# Shaping an antibody against a DUF4160 protein

Our target is a DUF4160 domain-containing protein from Terriglobus. The site we are looking at combines strands and loops near its N-terminus with a helical surface near its C-terminus.

Here is the target: MPTILRFGAFRIMIYTDDHGPPHVHATDGSQSASFWLHCAERRASLRARKHMAGQVLSRVQNFIEANVEVLCEAWKEVHQ

And here is our starting antibody Fv: VH: QVQLVESGPGRVKPSQTLSLTCTVSGDSINPFYYYENWIRQPAGKELEWIGRIFDFGIALYNPSLKSRVTISVDRSKNEFSLTLNSVTAADTAVYFCGRWDLKSDDHYWGQGTLVTVSS VL: AIQMTQSPSTLSASVGDRVTITCRASQDIYVFVAWYQQKPGKAPKLLIYDASKLQSGVPTRFSGSGSGTEFTLTISSLQPDDFASYYCQQYYVGSTFGRGTKVEIK

Here is the predicted structure of the unmutated complex.
Amino acid sequence: MPTILRFGAFRIMIYTDDHGPPHVHATDGSQSASFWLHCAERRASLRARKHMAGQVLSRVQNFIEANVEVLCEAWKEVHQ
Amino acid sequence: QVQLVESGPGRVKPSQTLSLTCTVSGDSINPFYYYENWIRQPAGKELEWIGRIFDFGIALYNPSLKSRVTISVDRSKNEFSLTLNSVTAADTAVYFCGRWDLKSDDHYWGQGTLVTVSS
Amino acid sequence: AIQMTQSPSTLSASVGDRVTITCRASQDIYVFVAWYQQKPGKAPKLLIYDASKLQSGVPTRFSGSGSGTEFTLTISSLQPDDFASYYCQQYYVGSTFGRGTKVEIK
Repeated sequence: MPTILRFGAFRIMIYTDDHGPPHVHATDGSQSASFWLHCAERRASLRARKHMAGQVLSRVQNFIEANVEVLCEAWKEVHQ
Repeated sequence: QVQLVESGPGRVKPSQTLSLTCTVSGDSINPFYYYENWIRQPAGKELEWIGRIFDFGIALYNPSLKSRVTISVDRSKNEFSLTLNSVTAADTAVYFCGRWDLKSDDHYWGQGTLVTVSS
Repeated sequence: AIQMTQSPSTLSASVGDRVTITCRASQDIYVFVAWYQQKPGKAPKLLIYDASKLQSGVPTRFSGSGSGTEFTLTISSLQPDDFASYYCQQYYVGSTFGRGTKVEIK
């Protein structure tokens, strides 16, 4: 699973086996969440979370949204 | 011990293409663990980030240079490269290649190489 | 692109002085700021990363603070080796350096 970006201890990853709407996974090994990439709107929204604190979740989501263009490009490259 | 060394021509004529290579020794290029970057600095001026390489042949570039710049990786030679098209005197600078180690937070830079754009 | 406005551009100081350098980001970048020291003819040396974390081997007189849009590098008691240029760098989206601060002997 390629790591595209890092947010501190969190890796922002794209799963090579996945299809469907673009999304990314964020994990530090114990906390995790996944986010939909709304590439046309340049937005991100929560897809699922596991053991991620609310303040951390918001910061990770904001970071993913700020980098949505490169993440969308990476999704396209991984699944082409 | 990780070392990064820049190589390429010291002089490039205006309108031509500047090409530099960064050779990594003591470790492998691996985007899971490393960001590989290029920066430059004109004499007496500020540092400028040129771009960073991602896995799968994707790079992120400084928007001011994006139309002219390409960064690429050759994993078999353990090298990453910079190409800057249509150079002018404003592109005269010391060019540094660098690595940010994502696990240790260590930051490695090469010694830098001066590229002069002149007729 | 995210702009980093660094101030002052030049600072005159004496050994023993407390030195403060600031950077302001054009948007919220959380803590994704590094500070570098650079001496003439040398590559930049990392001092501080993630706004406040001291790089291994860097003297404890260097410290960093801030989050969001405003960041500060502090040298608590300036030493002769500290006369150099200092740069902030954001790495929240791509990367951008501040224009630098030259710390000169008074």

We number sequentially along each chain. Antibody residues carry HC or LC, for heavy or light chain, and unprefixed residues are the target's. Every structure and binding change you will meet comes from computation, not measurement.

At the start, the heavy chain covers the target's N-terminal stretch and the helical patch from Val70 to Val78. The light chain gathers around Phe7, Arg59, Phe63 and Ala66. Each step modifies the best design so far.

## HC Ile58→Glu and LC Tyr92→Leu

This variant's predicted interaction is far weaker than the starting design's. It has no reliable pose, so we reason from the old contacts. HC Ile58 lies against Glu73, Ala74 and Glu77, where another acid could be repelled. LC Tyr92 hydrogen-bonds to the Phe63 backbone, which a leucine side chain cannot do.

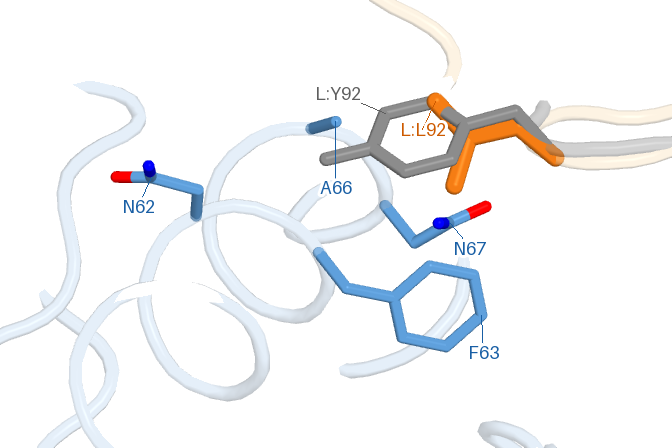
LC Tyr92→Leu is overlaid on the earlier pose near Phe63, Ala66 and Asn67, with the old side chain gray, the new one orange and target residues blue. These views use one predicted model apiece and draw its polar contacts as dashes; the discussion ignores those that don't recur across predictions.

## HC Phe32→Gly, HC Tyr35→Phe and LC Tyr30→Ile

This variant is predicted to bind much worse. HC Gly32 gives up the ring that covered Met1, Pro2 and Thr3. HC Phe35 touches Leu5 but, lacking a hydroxyl, loses the hydrogen bond to the Arg6 backbone. LC Ile30 keeps Phe7 but releases Arg59, whose salt bridge with LC Asp28 also disappears.

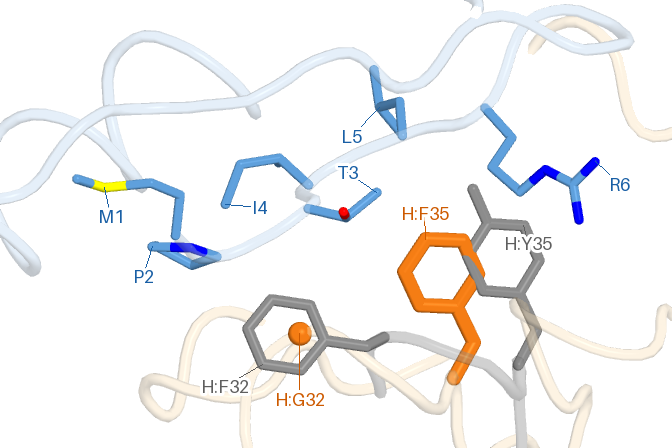
HC Tyr35→Phe and HC Phe32→Gly appear beside target residues Met1 through Arg6.

## HC Asp105→Phe and LC Tyr92→Phe

The binder bearing these substitutions is expected to engage far less tightly, and its placement is uncertain. HC Asp105 has no steady contact to lose. LC Phe92 retains the ring but drops the hydroxyl, the likely donor to the Phe63 backbone, though either change could be responsible.

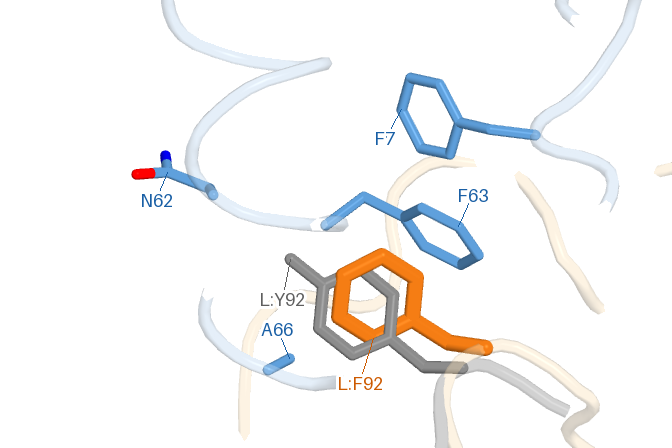
LC Tyr92→Phe is shown with Phe7, Asn62, Phe63 and Ala66.

## HC Phe32→Ile, HC Ile58→Pro and LC Tyr30→Trp

With these in place, modelled binding is much weaker. HC Pro58 and LC Trp30 keep their predecessors' partners, but HC Ile32 only grazes Met1. HC Phe54 also trades Leu5 for Thr3, and HC Phe56 leaves Val78, so a looser heavy-chain grip may be the cause.

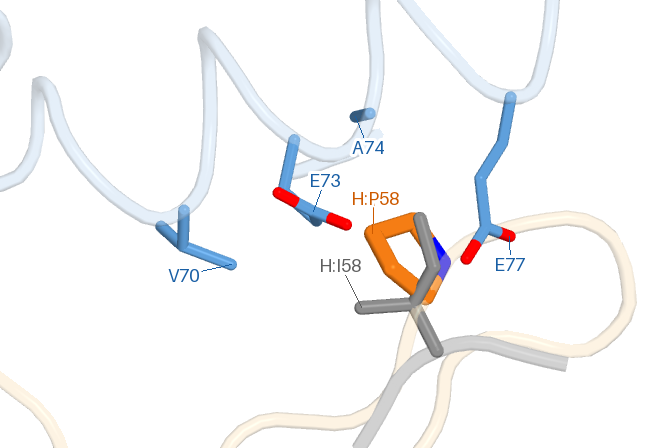
HC Ile58→Pro sits near Val70, Glu73, Ala74 and Glu77.

## HC Ser104→Thr and LC Tyr92→Phe

The computed interaction loses a great deal of strength, and no dependable pose emerges. HC Ser104 has no lasting target contact. LC Phe92 has now fared badly with different companions, which strengthens our suspicion that the hydroxyl matters.

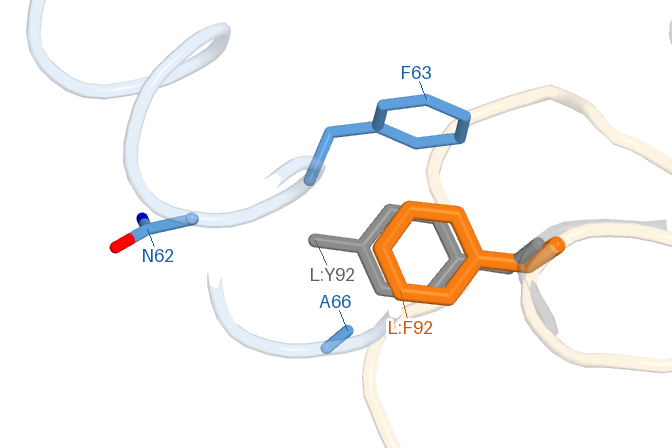
LC Tyr92→Phe is drawn beside Asn62, Phe63 and Ala66.

## HC Ile58→Met and LC Val93→Phe

The model has this variant binding worse. HC Met58 shifts from Ala74 and Glu77 toward Glu69 and Val70, keeping Glu73. Where LC Val93 rested on Ala66, the phenylalanine merely brushes Ala66 and Asn67. Despite new contacts elsewhere, Met1, Pro2 and Val78 lose packing, suggesting that the longer side chains fit less well.

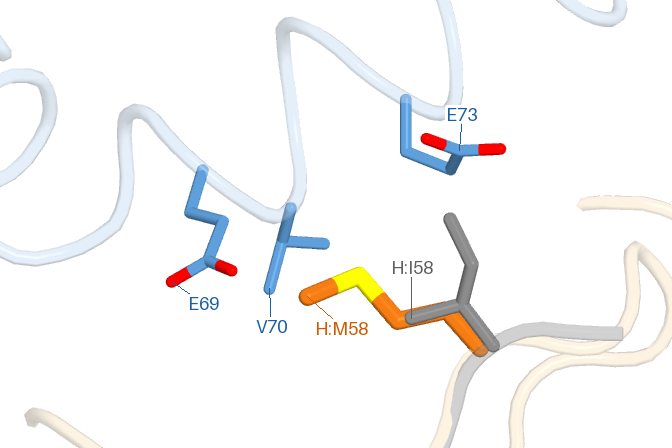
HC Ile58→Met is shown near Glu69, Val70 and Glu73, with the old binder overlaid on the new pose.

## LC Tyr30→Trp and LC Tyr92→His

This binder is predicted to hold the target far less tightly, with no trustworthy pose. The original tyrosines pack against Phe7 and Arg59, and against Phe63 and Ala66, respectively. Histidine can donate a hydrogen bond, but may be too short to reach the Phe63 backbone.

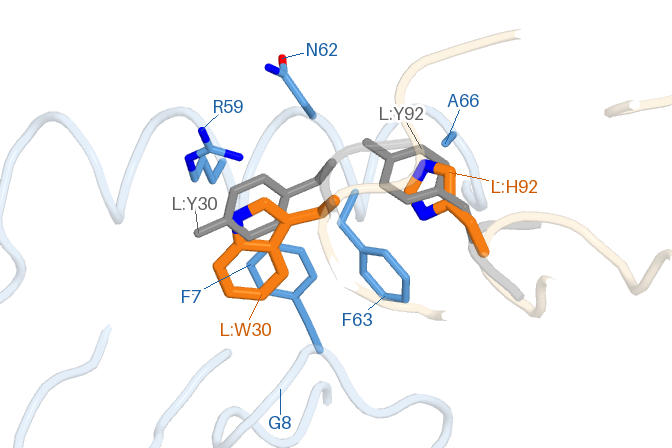
LC Tyr92→His and LC Tyr30→Trp appear with Phe7, Arg59, Phe63 and Ala66.

## LC Asp28→Tyr and LC Tyr30→Trp

With this pair, expected binding is far weaker, and the pose is unresolved. Both original residues touch Arg59. LC Tyr28 removes the charge needed for the salt bridge, while LC Trp30 adds bulk next door.

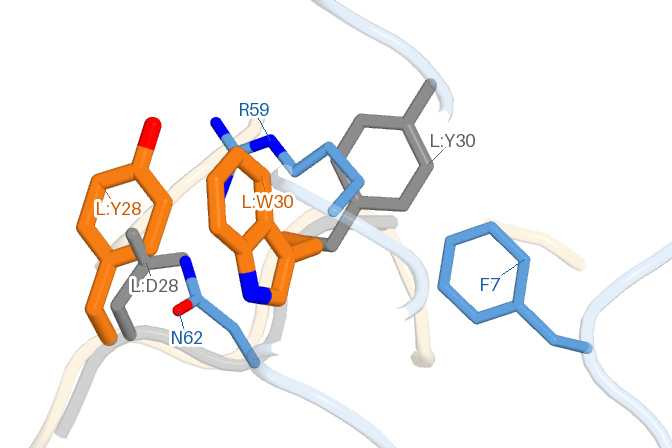
LC Tyr30→Trp and LC Asp28→Tyr are overlaid on the earlier pose beside Phe7, Arg59 and Asn62.

## HC Tyr35→Leu, HC Arg52→Lys and HC Phe54→Tyr

Here the predicted interaction loses strength. HC Leu35 forfeits the bond to the Arg6 backbone, and HC Lys52 loses a faint touch on Leu5. HC Tyr54 keeps Val70 but leaves Ile4 and Leu5, perhaps because its hydroxyl suits that greasy patch poorly.

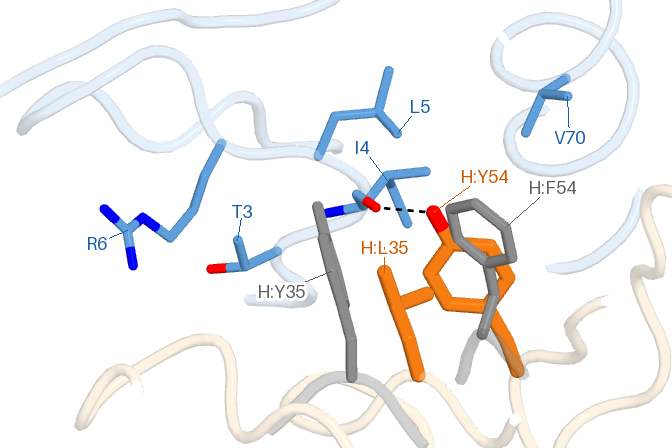
HC Phe54→Tyr and HC Tyr35→Leu are shown with Thr3 through Arg6 and Val70.

## HC Lys103→Glu and HC His107→Phe

This variant is predicted to bind better, and we carry both substitutions forward. The contacts don't explain why. Neither new residue steadily touches the target, and although HC Asp55 gains Pro2, HC Phe32 and HC Phe54 lose some packing. HC Lys103 did graze Arg6, so reversing its charge may relieve repulsion.

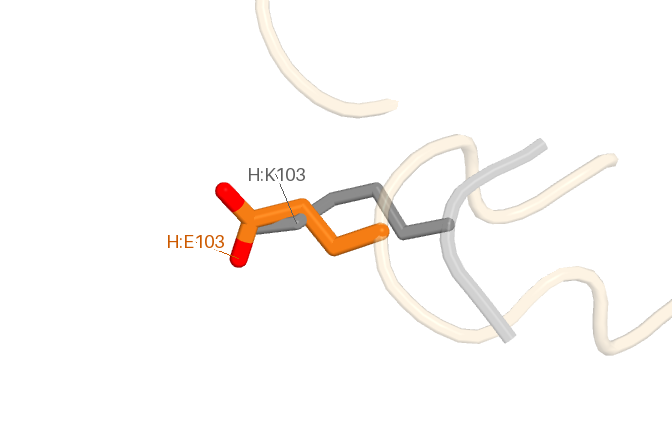
HC Lys103→Glu is shown with no target residue close enough to draw.

## HC Phe54→Trp and LC Tyr30→Arg

The binder bearing these is modelled as engaging far less tightly than the best design so far, and cannot be placed reliably. Tryptophan may crowd the spot where HC Phe54 meets Ile4. LC Arg30 replaces a ring lying against Phe7 and Arg59 with a charge that could repel the latter.

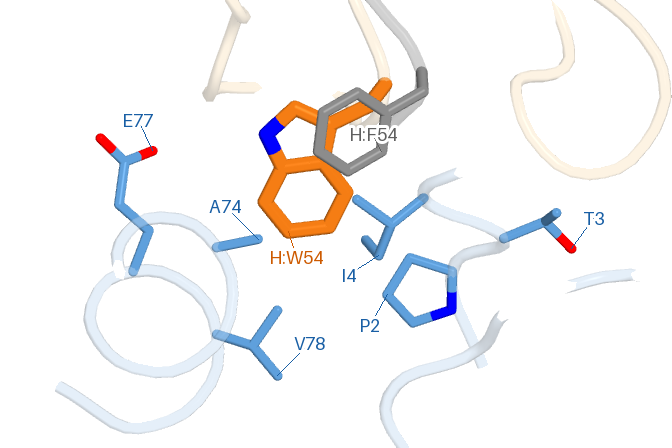
HC Phe54→Trp is overlaid on the earlier pose near Pro2, Ile4, Ala74 and Val78.

## LC Phe32→Glu and LC Val93→Ala

With these substitutions, computed binding is weaker. LC Phe32 touched Phe7, Gly8 and Phe63, whereas the glutamate keeps only Phe7. LC Ala93 still meets Ala66, with a smaller side chain. The lost nonpolar surface may outweigh the heavy chain's regained contacts with Pro2, Leu5 and Val78.

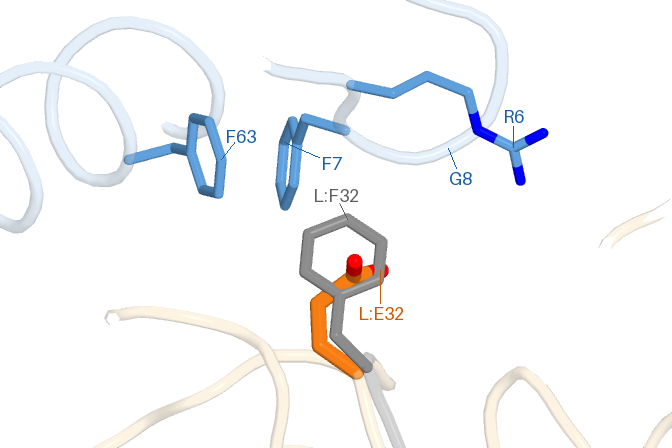
LC Phe32→Glu appears beside Arg6, Phe7, Gly8 and Phe63.

## HC Tyr35→Trp, HC Phe56→Ile and HC Leu102→Ile

The predicted interaction gains strength, so all three stay. HC Tyr35 was by now bonding to the Thr3 backbone, while tryptophan spreads its larger ring along Thr3, Ile4, Leu5 and Arg6. HC Ile102 preserves the packing and backbone bond to Arg6, and HC position 56 has no steady contact before or after. The broader packing is a plausible explanation, though it isn't tested alone.

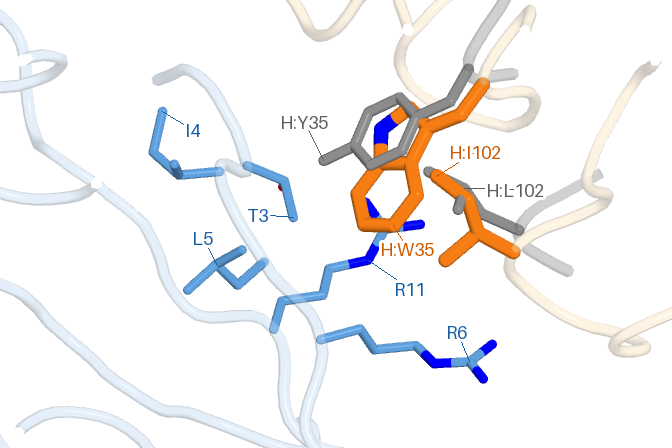
HC Tyr35→Trp and HC Leu102→Ile are drawn with Thr3 through Arg6 and Arg11.

## HC Ile56→Thr and LC Val93→Ile

This variant is expected to bind much worse, and no convincing pose appears. HC Ile56 had no stable contact, and LC Val93 rested on Ala66. Isoleucine might overfill that spot, but the contacts hardly explain so large a loss.

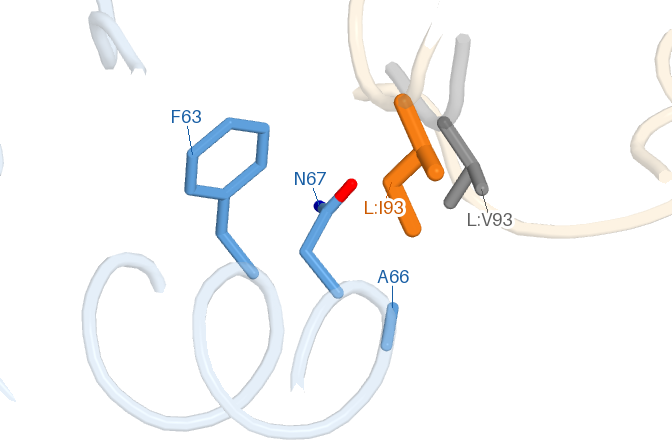
LC Val93→Ile is overlaid on the earlier pose beside Phe63, Ala66 and Asn67.

## HC Ile58→Val and LC Phe32→Glu

This binder is predicted to engage more tightly, and we keep both changes. The pose shifts. HC Val58 meets Glu73, Ala74 and Glu77, where isoleucine was reaching only Glu77. LC Glu32 gives up Phe63 but keeps Phe7 and hydrogen-bonds to the Gly8 backbone. HC Trp35 trades Thr3 and Arg6 for a bond to the Ile4 backbone, while HC Ile56 gains Glu77 and HC Ile102 gains Leu5.

Remember that LC Glu32 was earlier part of a weaker variant. Its value may depend on the surrounding substitutions and pose.

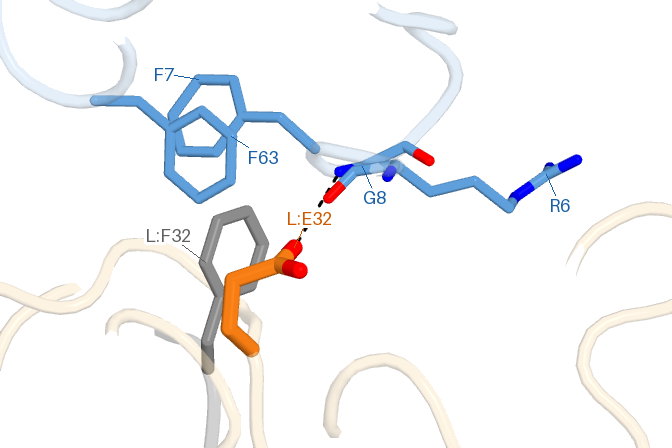
LC Phe32→Glu is shown with Arg6, Phe7, Gly8 and Phe63.

## HC Trp35→Tyr and HC Glu103→Leu

With this pair in place, predicted binding is far weaker. HC Tyr35 bonds to the Ile4 and Leu5 backbones but lacks tryptophan's contact with Val70. HC Glu103 had by now formed a salt bridge with Arg11 and a backbone bond to Arg6, and leucine scarcely reaches either. HC Ile102 also loses its packing on Leu5 and Arg6, suggesting that the loop has loosened.

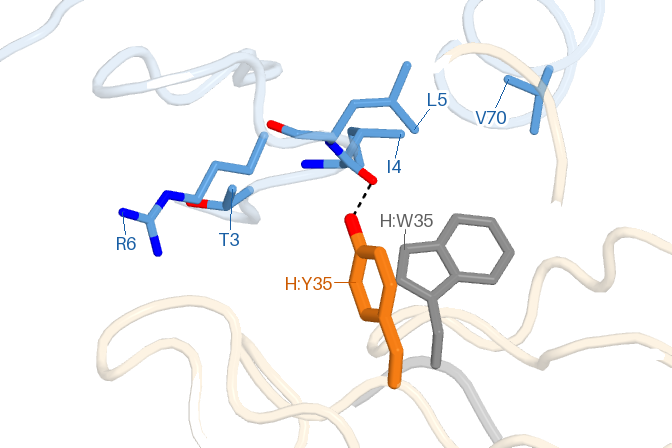
HC Trp35→Tyr appears beside Thr3 through Arg6 and Val70.

## What this target wants

Our best design carries HC Trp35, HC Ile56, HC Val58, HC Ile102, HC Glu103, HC Phe107 and LC Glu32. It is predicted to bind far better than the start, with a confidently modelled interface.

Here is its sequence: VH: QVQLVESGPGRVKPSQTLSLTCTVSGDSINPFYYWENWIRQPAGKELEWIGRIFDIGVALYNPSLKSRVTISVDRSKNEFSLTLNSVTAADTAVYFCGRWDIESDDFYWGQGTLVTVSS VL: AIQMTQSPSTLSASVGDRVTITCRASQDIYVEVAWYQQKPGKAPKLLIYDASKLQSGVPTRFSGSGSGTEFTLTISSLQPDDFASYYCQQYYVGSTFGRGTKVEIK

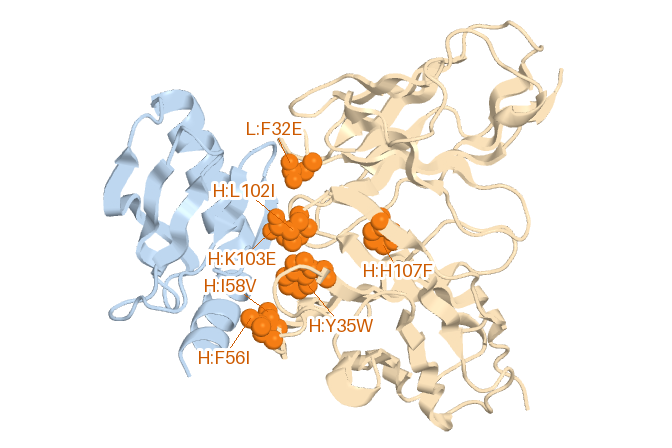
The whole final complex shows the target in pale blue, the binder in pale orange and side chains that differ from the start as orange spheres.

Because substitutions always came in groups, our lessons about single positions are inferences. Along the target's N-terminal stretch, the predictions favor aromatic cover, with HC Phe32 on Pro2, HC Phe54 on Ile4, and HC Trp35 bonding to the Ile4 backbone while reaching Val70. Beside them, HC Ile102 packs along the strand, and acids answer the arginines: HC Glu103 pairs with Arg11, and HC Asp105 with Arg6.

On the helical surface, they favor compact nonpolar side chains: HC Ile56 at Glu77, HC Val58 at Ala74 and LC Val93 at Ala66. LC Tyr92 appears central, packing on Phe7, Phe63 and Ala66 and bonding to the Phe63 and Asn67 backbones. LC Tyr30 covers Phe7 and Arg59, and LC Glu32 suits the Gly8 backbone in this pose.

The predictions discourage replacing either of those tyrosines, enlarging LC Val93 or HC Phe54, removing the acid at LC 28 or HC 103, and placing like charges opposite Arg59 or the Glu73 and Glu77 patch.